The target is a DUF6894 domain-containing protein from Alphaproteobacteria: MGRFYFHLKSAGVVIPDEEGQDLPSLSVAQCEALSSARELLANAIKAGRSELPESFVIADEEGRVLDTIQLATVRPKSLNK

The starting binder is an antibody Fv, with each chain numbered sequentially: VH: QVQLQQPGTDLVKPGASVKLSCKASGYDFTDNTMHWVKQRPGQGLEWIGNINSSTGSTNQNEKFKNKATLTVDKSSSTAYMHLSSLTSEDSAVYYCAILQNGAFYWGQGTTLTVSS VL: DIVMTQSQKFMSTSVGDRVSVTCKASQNVYFALAWYQQKPGQSPKALIYSAIDRKSGVPDRFTGSGSGTDFTLTISDVQSEDLTEYFCEQHENTLPTFGGGTKLEIK

In silico complex, binder last:
């Protein structure tokens, strides 16, 4: 069990997660970030937005970056081309 | 796309020091932590430590605390690992790497040879 | 430290075969496991992340399975370029550790 922070990078600006979330493991945090990334991409596409979210940075309470989820890599292969 | 450029080889004498470089491109350097890994033939891969490219904060494997010092230069998007008091046990390939989307992306690796 | 064990250092196979490379963790790493291919003189290339998910551009013949402590990389329809080394890696805690590697060789 640890506390994980999910900082969102969009349009070159970092939107910090100040609350964090208690999760059992980094694996679960990675799954949560991937799920959130897919939702954000789907919503942006449905809305016709030209500026898409870039990444989630997963950090611990000490601010250590544990993983970075690149939103471009979670799209279908045809959308990444 | 992630690119981590490392010099291919370095040859040094025992007792000397060396500073290995890792130049990053194709991603936001400050959104990632740079990891360093040692690979010796027949002995596998050992994690040396990492450094937060934004803050300069480090975490190191206890085995390497007195051997390796990690730094970053944000203005050039370059990470460095300083290895001191070199012996033949330090002859290895050294990789820099970043973790993204649940897997490491690896640099080209520097082959360090410590020989008299 | 979480010890990652690949019990087979070498495995013999033939082009067209199916082969499975195993990796065992000394404690639960959940899904925080990746598989890498490393050809001689080259840096590792990621094949599988989150234990089961294939990286973009990796052929369908590479399949990851398992969770927790027991993990398998399966290569179906082995190609000649697949006759190289594979290793697992965990990053569940702050100290990533690596399996010792398994080299696939021609039978």
């Amino acid at each position: 069990m640890g506390r994980f922070y999910f900082h969102l990078k969009s349009a070159g600006v970092v939107i910090p997660d100040e609350e964090g979330q208690d999760l059992p493991s980094l694996s679960v945090a990675q799954c949560e970030a991937l799920s959130s990334a897919r939702e954000l991409l789907a919503n942006a596409i449905k809305a016709g937005r030209s500026e898409l979210p870039e990444s989630f940075v997963i950090a611990d309470e000490e601010g250590r970056v544990l993983d970075t989820i690149q939103l471009a890599t979670v799209r279908p292969k045809s959308l990444n081309k | 796309q992630v690119q981590l450029q490392q010099p291919g080889t370095d040859l040094v004498k025992p007792g000397a020091s060396v500073k290995l470089s890792c130049k990053a491109s194709g991603y936001d350097f400050t959104d990632n932590t740079m990891h360093w890994v040692k690979q010796r033939p027949g002995q596998g891969l050992e994690w040396i430590g990492n450094i937060n490219s934004s803050t300069g904060s480090t975490n190191q494997n206890e085995k390497f605390k007195n051997k390796a010092t990690l730094t970053v230069d944000k203005s050039s998007s370059t990470a460095y690992m300083h290895l001191s008091s070199l012996t033949s046990e330090d002859s290895a390939v050294y990789y820099c790497a970043i973790l993204q989307n649940g897997a490491f992306y690896w640099g080209q690796g520097t082959t360090l040879t410590v020989s008299s | 430290d979480i010890v990652m064990t690949q019990s087979q250092k070498f495995m013999s196979t033939s082009v067209g075969d199916r082969v499975s490379v195993t990796c065992k963790a000394s404690q639960n790493v959940y899904f925080a496991l990746a598989w890498y291919q490393q050809k001689p003189g080259q840096s590792p290339k990621a094949l599988i992340y989150s234990a089961i998910d294939r990286k973009s551009g990796v052929p369908d013949r590479f399949t990851g399975s398992g969770s927790g402590t027991d993990f398998t990389l399966t290569i179906s329809d082995v190609q000649s370029e697949d006759l190289t080394e594979y290793f697992c890696e965990q990053h569940e805690n702050t100290l990533p550790t690596f399996g010792g590697g398994t080299k696939l060789e021609i039978k």

All structures and binding effects described here come from computation, not experiment.

True or false: with VL histidine 91 to phenylalanine, the binder is predicted to bind less well than the starting design? True, far less well. In CDR-L3, His91 only grazes target Leu26 and Gln30, yet the mutant cannot be placed reliably on the target. A larger, nonpolar ring may fit poorly beside the glutamine's amide. The starting design remains the running best.

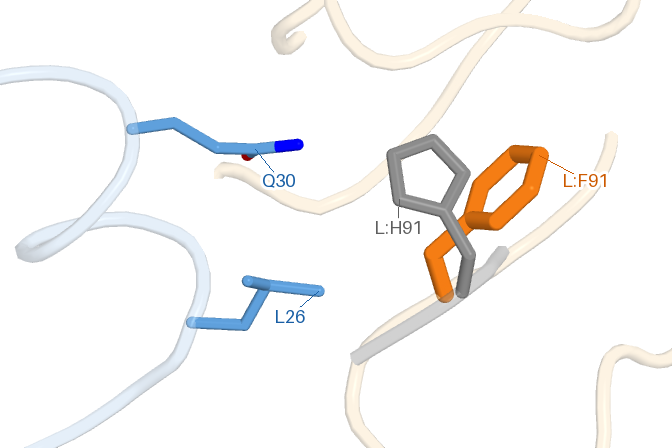
VL histidine 91 to phenylalanine, laid onto the earlier pose, with the old side chain gray, the new one orange, and target Leu26 and Gln30 blue. Only one of the repeated predictions is pictured each time, with dashes for its possible hydrogen bonds; the discussion ignores those that don't recur across predictions.

Good or bad for predicted binding: VH serine 53 to proline together with VL tyrosine 30 to phenylalanine? Good, and this mutant becomes the running best. VH position 53, in CDR-H2, has no lasting target contact before or after, while either ring at VL position 30, in CDR-L1, rests against target Ser25. Proline may stiffen its loop, and phenylalanine is easier to remove from water, but the contacts do not explain the gain or assign it to either substitution.

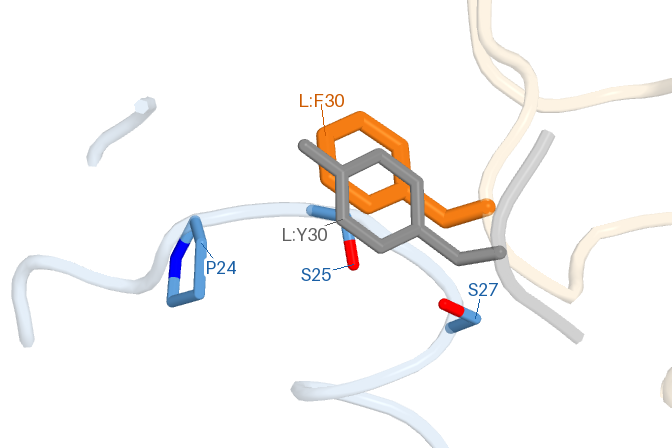
VL tyrosine 30 to phenylalanine, beside target Pro24, Ser25 and Ser27.

Would VH asparagine 32 to leucine, with VL phenylalanine 30 back to tyrosine, be a gain or a loss for modelled binding? A large loss, so neither is kept. Asn32, in CDR-H1, hydrogen-bonds to target Thr68, and VL Phe30 lies against target Ser25; the mutant has no dependable bound structure. Leucine's side chain cannot form that hydrogen bond, which may matter, although the two substitutions are not separated here.

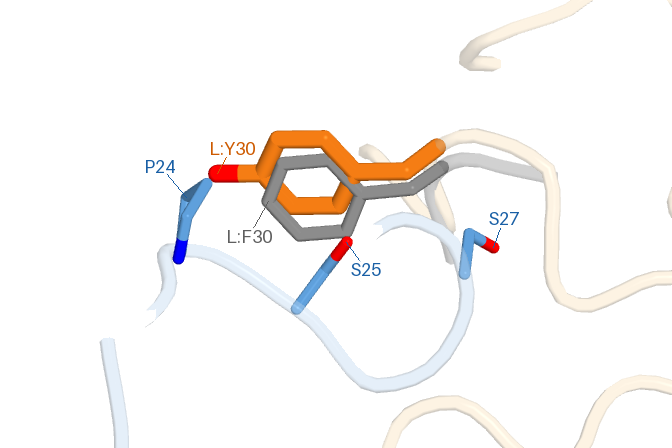
VL phenylalanine 30 to tyrosine, near target Pro24, Ser25 and Ser27.

Is VL phenylalanine 30 to glycine expected to increase affinity for the target? No; a large decrease is expected. The ring sits against target Ser25, whereas glycine retains only a faint contact with target Ser27. Both phenylalanine and tyrosine supply this packing, which suggests that the position needs a substantial side chain to cover the target's loop. VL Phe30 stays.

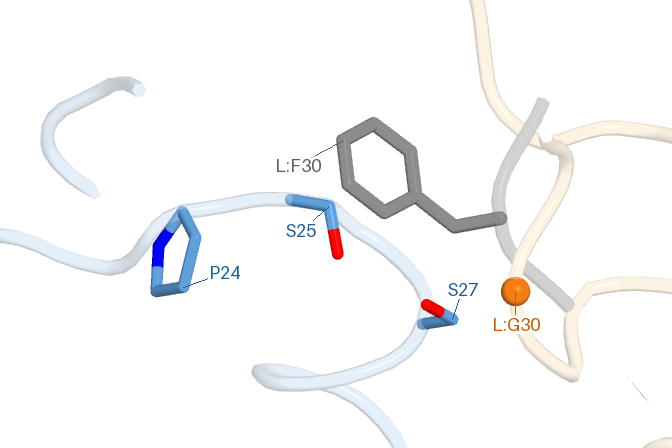
VL phenylalanine 30 to glycine, with target Pro24, Ser25 and Ser27.

True or false: with VH asparagine 32 to threonine, the binder is no longer predicted to bind as well as the running best? True, and the substitution is dropped. The hydrogen bond to target Thr68 gives way to glancing contacts with target Val65 and Thr68. Threonine is polar too, but its shorter, branched side chain probably cannot put a bonding group where asparagine puts its amide.

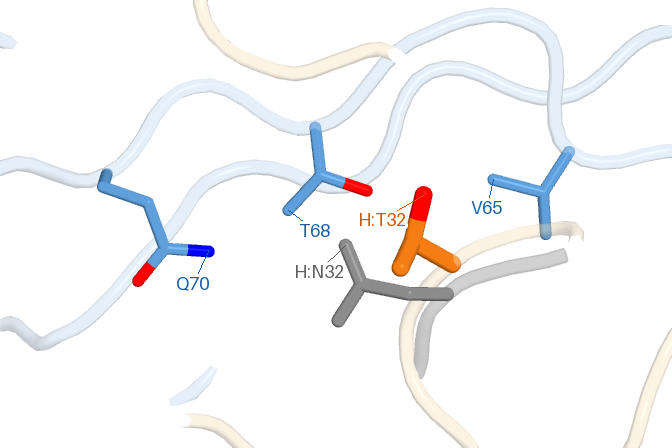
VH asparagine 32 to threonine, near target Val65, Thr68 and Gln70.

Good or bad for computed binding: VL glutamate 92 to arginine? Very bad. Glu92, in CDR-L3, fits against target Ser25 and hydrogen-bonds to the backbone of target Leu26. With arginine, no convincing complex emerges. A carboxylate can accept a bond from a backbone NH, whereas arginine is a longer, positively charged donor, so it is probably mismatched to this spot. The glutamate is retained.

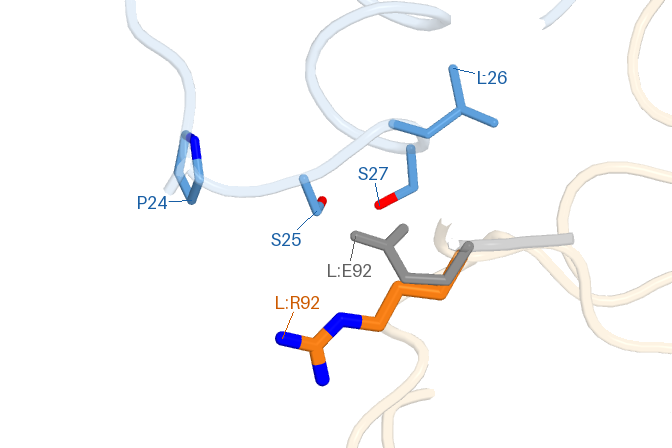
VL glutamate 92 to arginine, alongside target Pro24, Ser25, Leu26 and Ser27.

Would VH glycine 102 to alanine be a gain or a loss for binding? A predicted gain, making this mutant the running best. This CDR-H3 residue keeps its backbone hydrogen bond to target Asp67, and the new methyl group meets target Gln30. Elsewhere, VL Tyr49 gains packing against target Leu34 and a hydrogen bond to target Arg38. Alanine plausibly fills a small gap and steadies the loop, helping VL settle against the target's helix.

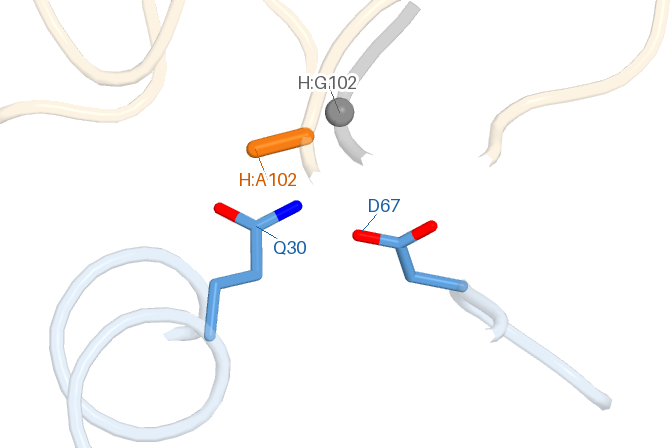
VH glycine 102 to alanine, with target Gln30 and Asp67.

Is VH asparagine 32 to glycine, combined with VH asparagine 52 to aspartate, expected to increase affinity? No; a decrease is expected, and both are set aside. In CDR-H2, Asn52 only brushes target Gly63 and Val65, while Asp52 hydrogen-bonds to the backbone of that valine. VH Gly32, however, loses the bond to target Thr68 and has no stable contact in its place. The new bond may be worth less than the old one, though the individual effects are unresolved.

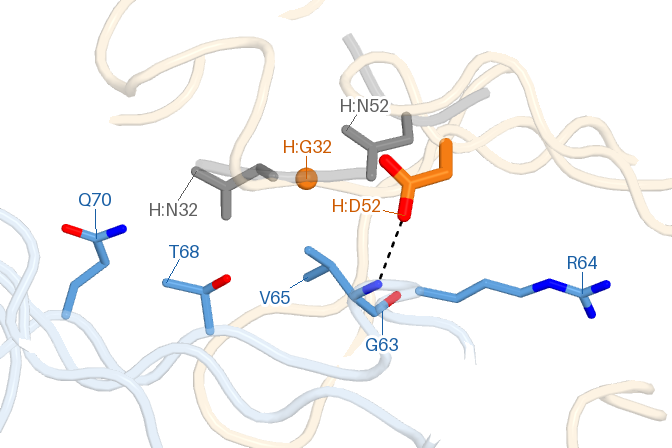
VH asparagine 52 to aspartate and asparagine 32 to glycine, near target Gly63, Val65 and Thr68.

True or false: with VL phenylalanine 31 to alanine, modelled binding falls below that of the running best? False; it is predicted to improve, and alanine is carried forward. This CDR-L1 position hydrogen-bonds to target Ser27 through its own backbone, which either residue can do. The unchanged contact does not explain the improvement. One possibility is that the ring adds bulk without any useful packing in return.

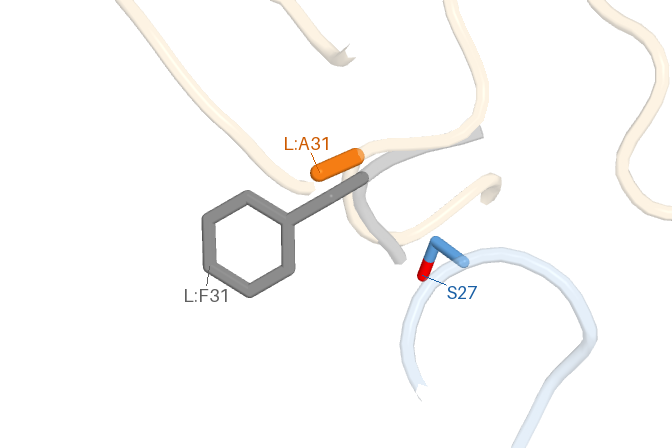
VL phenylalanine 31 to alanine, beside target Ser27.

Good or bad for predicted binding: VH glutamine 100 to glycine? Bad, by a wide margin, so glutamine stays. The backbone of this CDR-H3 residue still bonds to target Asp67, but its packing against target Gln70 disappears, as does that of VH Asp31 against target Val57. Removing the side chain probably costs both contact surface and loop rigidity along the target's strand.

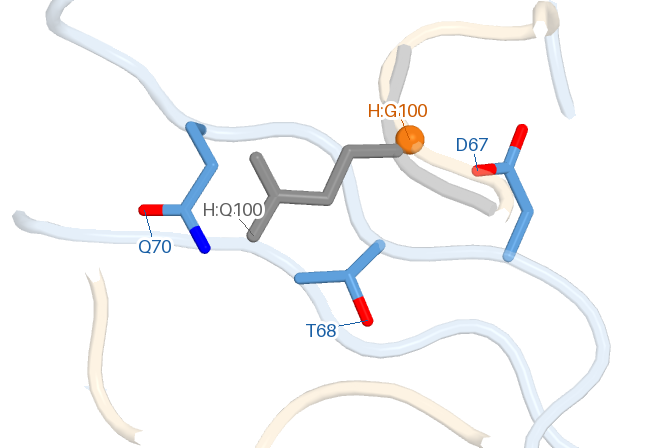
VH glutamine 100 to glycine, with target Asp67, Thr68 and Gln70.

Would VL tyrosine 49 to leucine be a gain or a loss for binding? A computed loss, leaving the running best unchanged. Although it is a framework residue, Tyr49 leans on target Leu34. Leucine makes no consistent contact, and a hydrogen bond that VL His91 makes to target Gln30 in the running best also goes. Hydrophobicity alone seems insufficient without the ring's reach and shape.

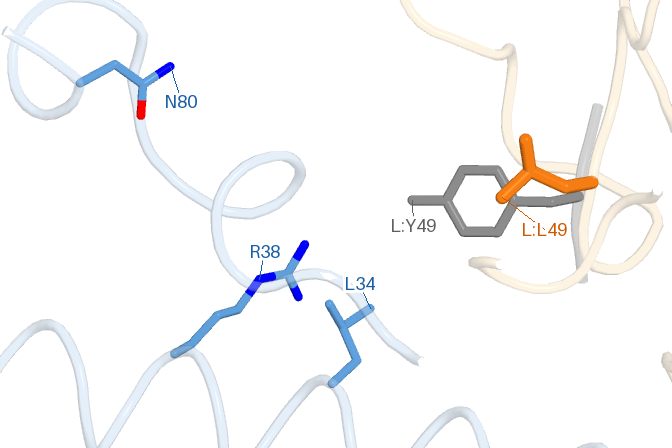
VL tyrosine 49 to leucine, near target Leu34, Arg38 and Asn80.

Is VH aspartate 28 to tryptophan expected to increase affinity? No; essentially no change is expected. Asp28, in CDR-H1, forms a salt bridge with target Lys9, while tryptophan lies against that lysine and target Gly12. The broad ring's packing appears to compensate for the lost charge pair, so very different side chains can serve here. The running best keeps aspartate.

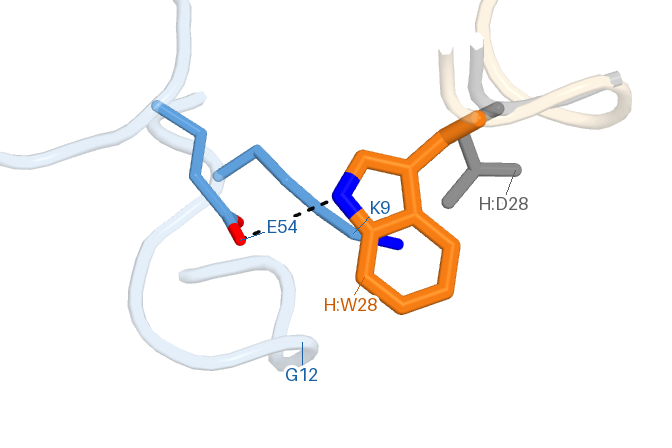
VH aspartate 28 to tryptophan, with target Lys9, Gly12 and Glu54.

True or false: with VH leucine 99 to histidine, the binder is predicted to bind less well than the running best? True, much less well, and leucine remains. Leu99, in CDR-H3, presses against target Asp67; histidine preserves that contact and adds a hydrogen bond to the same residue. The contacts therefore do not account for the loss. Burying a polar ring may cost more than the bond repays.

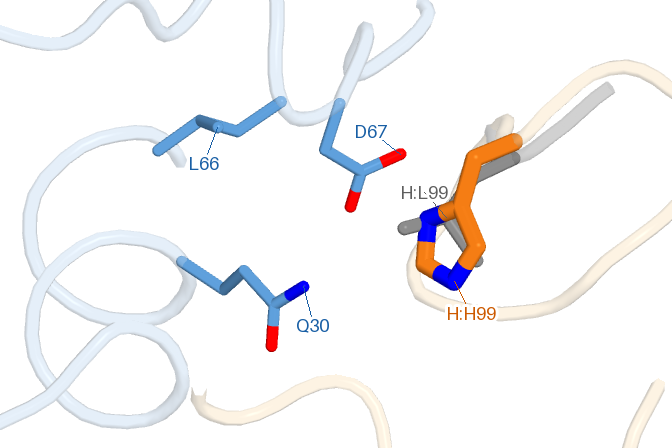
VH leucine 99 to histidine, beside target Gln30, Leu66 and Asp67.

Good or bad for modelled binding: VL alanine 31 to valine plus VL glutamate 92 to valine? Very bad, and neither is adopted. In the running best, the Ala31 backbone bonds to target Ser27, while Glu92 engages target Ser25 and the backbone of target Leu26. The mutant's placement is uncertain. Valine cannot reproduce the glutamate's hydrogen bond, and its branching might crowd position 31, so either substitution or both could be responsible.

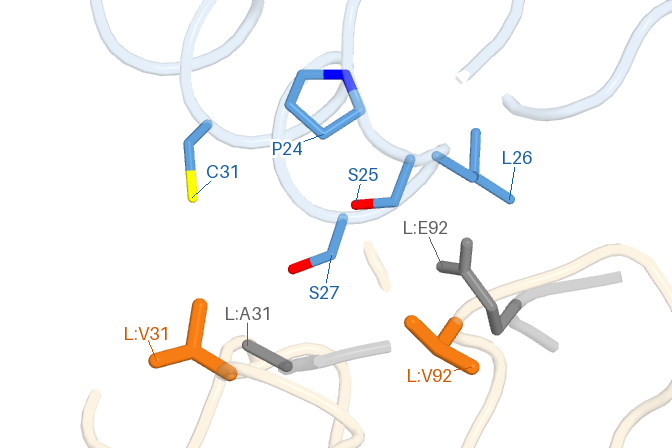
VL glutamate 92 to valine and alanine 31 to valine, near target Ser25, Leu26 and Ser27.

Would VH threonine 33 to asparagine, with VH alanine 102 to serine, be a gain or a loss for binding? A large predicted loss, so the running best stands. Either residue at position 33, in CDR-H1, bonds to the backbone of target Val65. Ser102 keeps its backbone bond to target Asp67 and adds a side-chain bond, but gives up packing against target Gln30. VH Asp31 also loses its packing with target Val57, and VH Gln100 its backbone bond to target Asp67. Together, the substitutions seem to unsettle the surrounding fit.

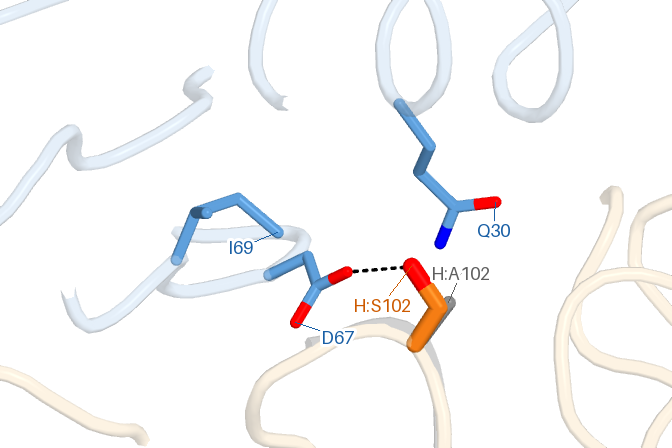
VH alanine 102 to serine, with target Gln30, Asp67 and Ile69.

Is VL serine 50 to glutamine, together with VL arginine 54 to tyrosine, expected to increase affinity? Yes, an increase is expected, and both enter the running best. Neither original CDR-L2 residue holds a contact with the target. Gln50 now hydrogen-bonds to target Gln30, and Tyr54 both bonds to and rests against target Arg75. Glutamine's longer reach and the removal of a positive charge near the target's arginine could each help, but their shares are unknown.

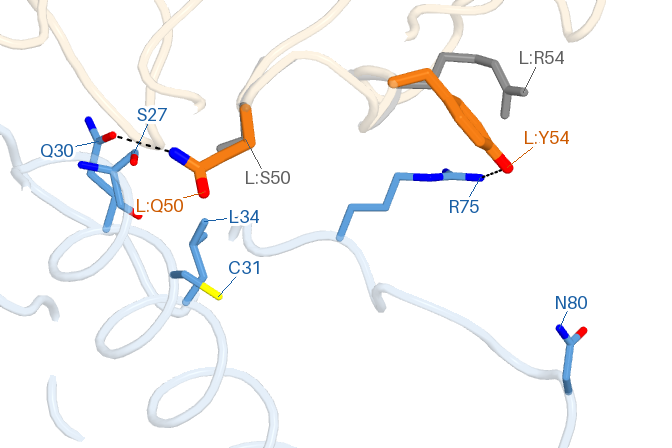
VL serine 50 to glutamine and arginine 54 to tyrosine, near target Gln30, Leu34 and Arg75.

True or false: with VL histidine 91 to asparagine, computed binding no longer matches the running best? True, it is predicted to weaken, and histidine is kept. His91 hydrogen-bonds to target Gln30, whereas asparagine merely skims target Leu26. VL Glu92 loses its bond to that leucine's backbone, and VH Asn32 its packing with target Thr68. New contacts appear: VL Phe30 meets target Pro24, the VL Ala32 backbone bonds to target Ser27, and VL Asp53 forms a salt bridge with target Arg38. These apparently fail to compensate. Since phenylalanine also fares poorly, the position may need histidine's combination of size and polarity.

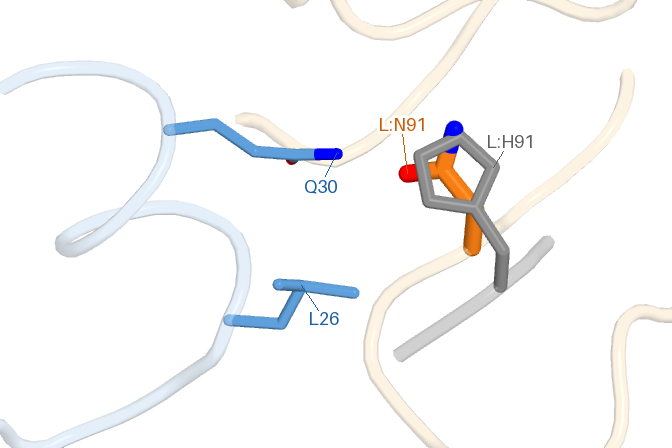
VL histidine 91 to asparagine, beside target Leu26 and Gln30.

The best design overall carries VH Pro53 and Ala102 with VL Phe30, Ala31, Gln50 and Tyr54. Its interface is modelled with confidence, and it is predicted to bind far better than the starting design.

Its sequence is: VH: QVQLQQPGTDLVKPGASVKLSCKASGYDFTDNTMHWVKQRPGQGLEWIGNINPSTGSTNQNEKFKNKATLTVDKSSSTAYMHLSSLTSEDSAVYYCAILQNAAFYWGQGTTLTVSS VL: DIVMTQSQKFMSTSVGDRVSVTCKASQNVFAALAWYQQKPGQSPKALIYQAIDYKSGVPDRFTGSGSGTDFTLTISDVQSEDLTEYFCEQHENTLPTFGGGTKLEIK

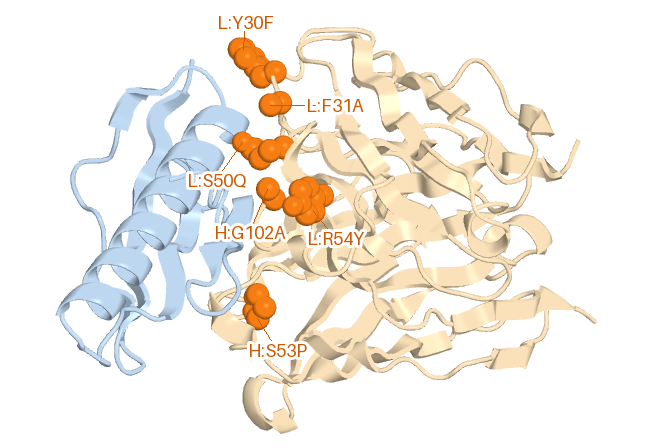
The whole final complex, with the target pale blue, the binder pale orange and the side chains that differ from the start as orange spheres.

The predictions favor a binder that holds the target's strand from Asp67 to Gln70 with VH. In CDR-H3, that means nonpolar Leu99, long Gln100 for packing, Asn101 for backbone pairing with target Thr68, and small Ala102. In CDR-H1, the Asn32 amide bonds to target Thr68 and Asp31 pairs with target Lys9, while position 28 accepts either aspartate or tryptophan.

In VL, they favor an aromatic ring at 30 against target Ser25, a small residue at 31, glutamate at 92 for the target's Leu26 backbone, and His91 and Tyr49 facing the helix at target Gln30, Leu34 and Arg38. As a pair, VL Gln50 and Tyr54 add contacts with target Gln30 and Arg75.

They disfavor cutting packing side chains back to glycine, shortening the polar residues at VH 32 and VL 91, and reversing the charge at VL 92. An extra hydrogen bond, particularly to target Asp67, is no assurance of better predicted binding, and preserving the surrounding fit appears to matter more.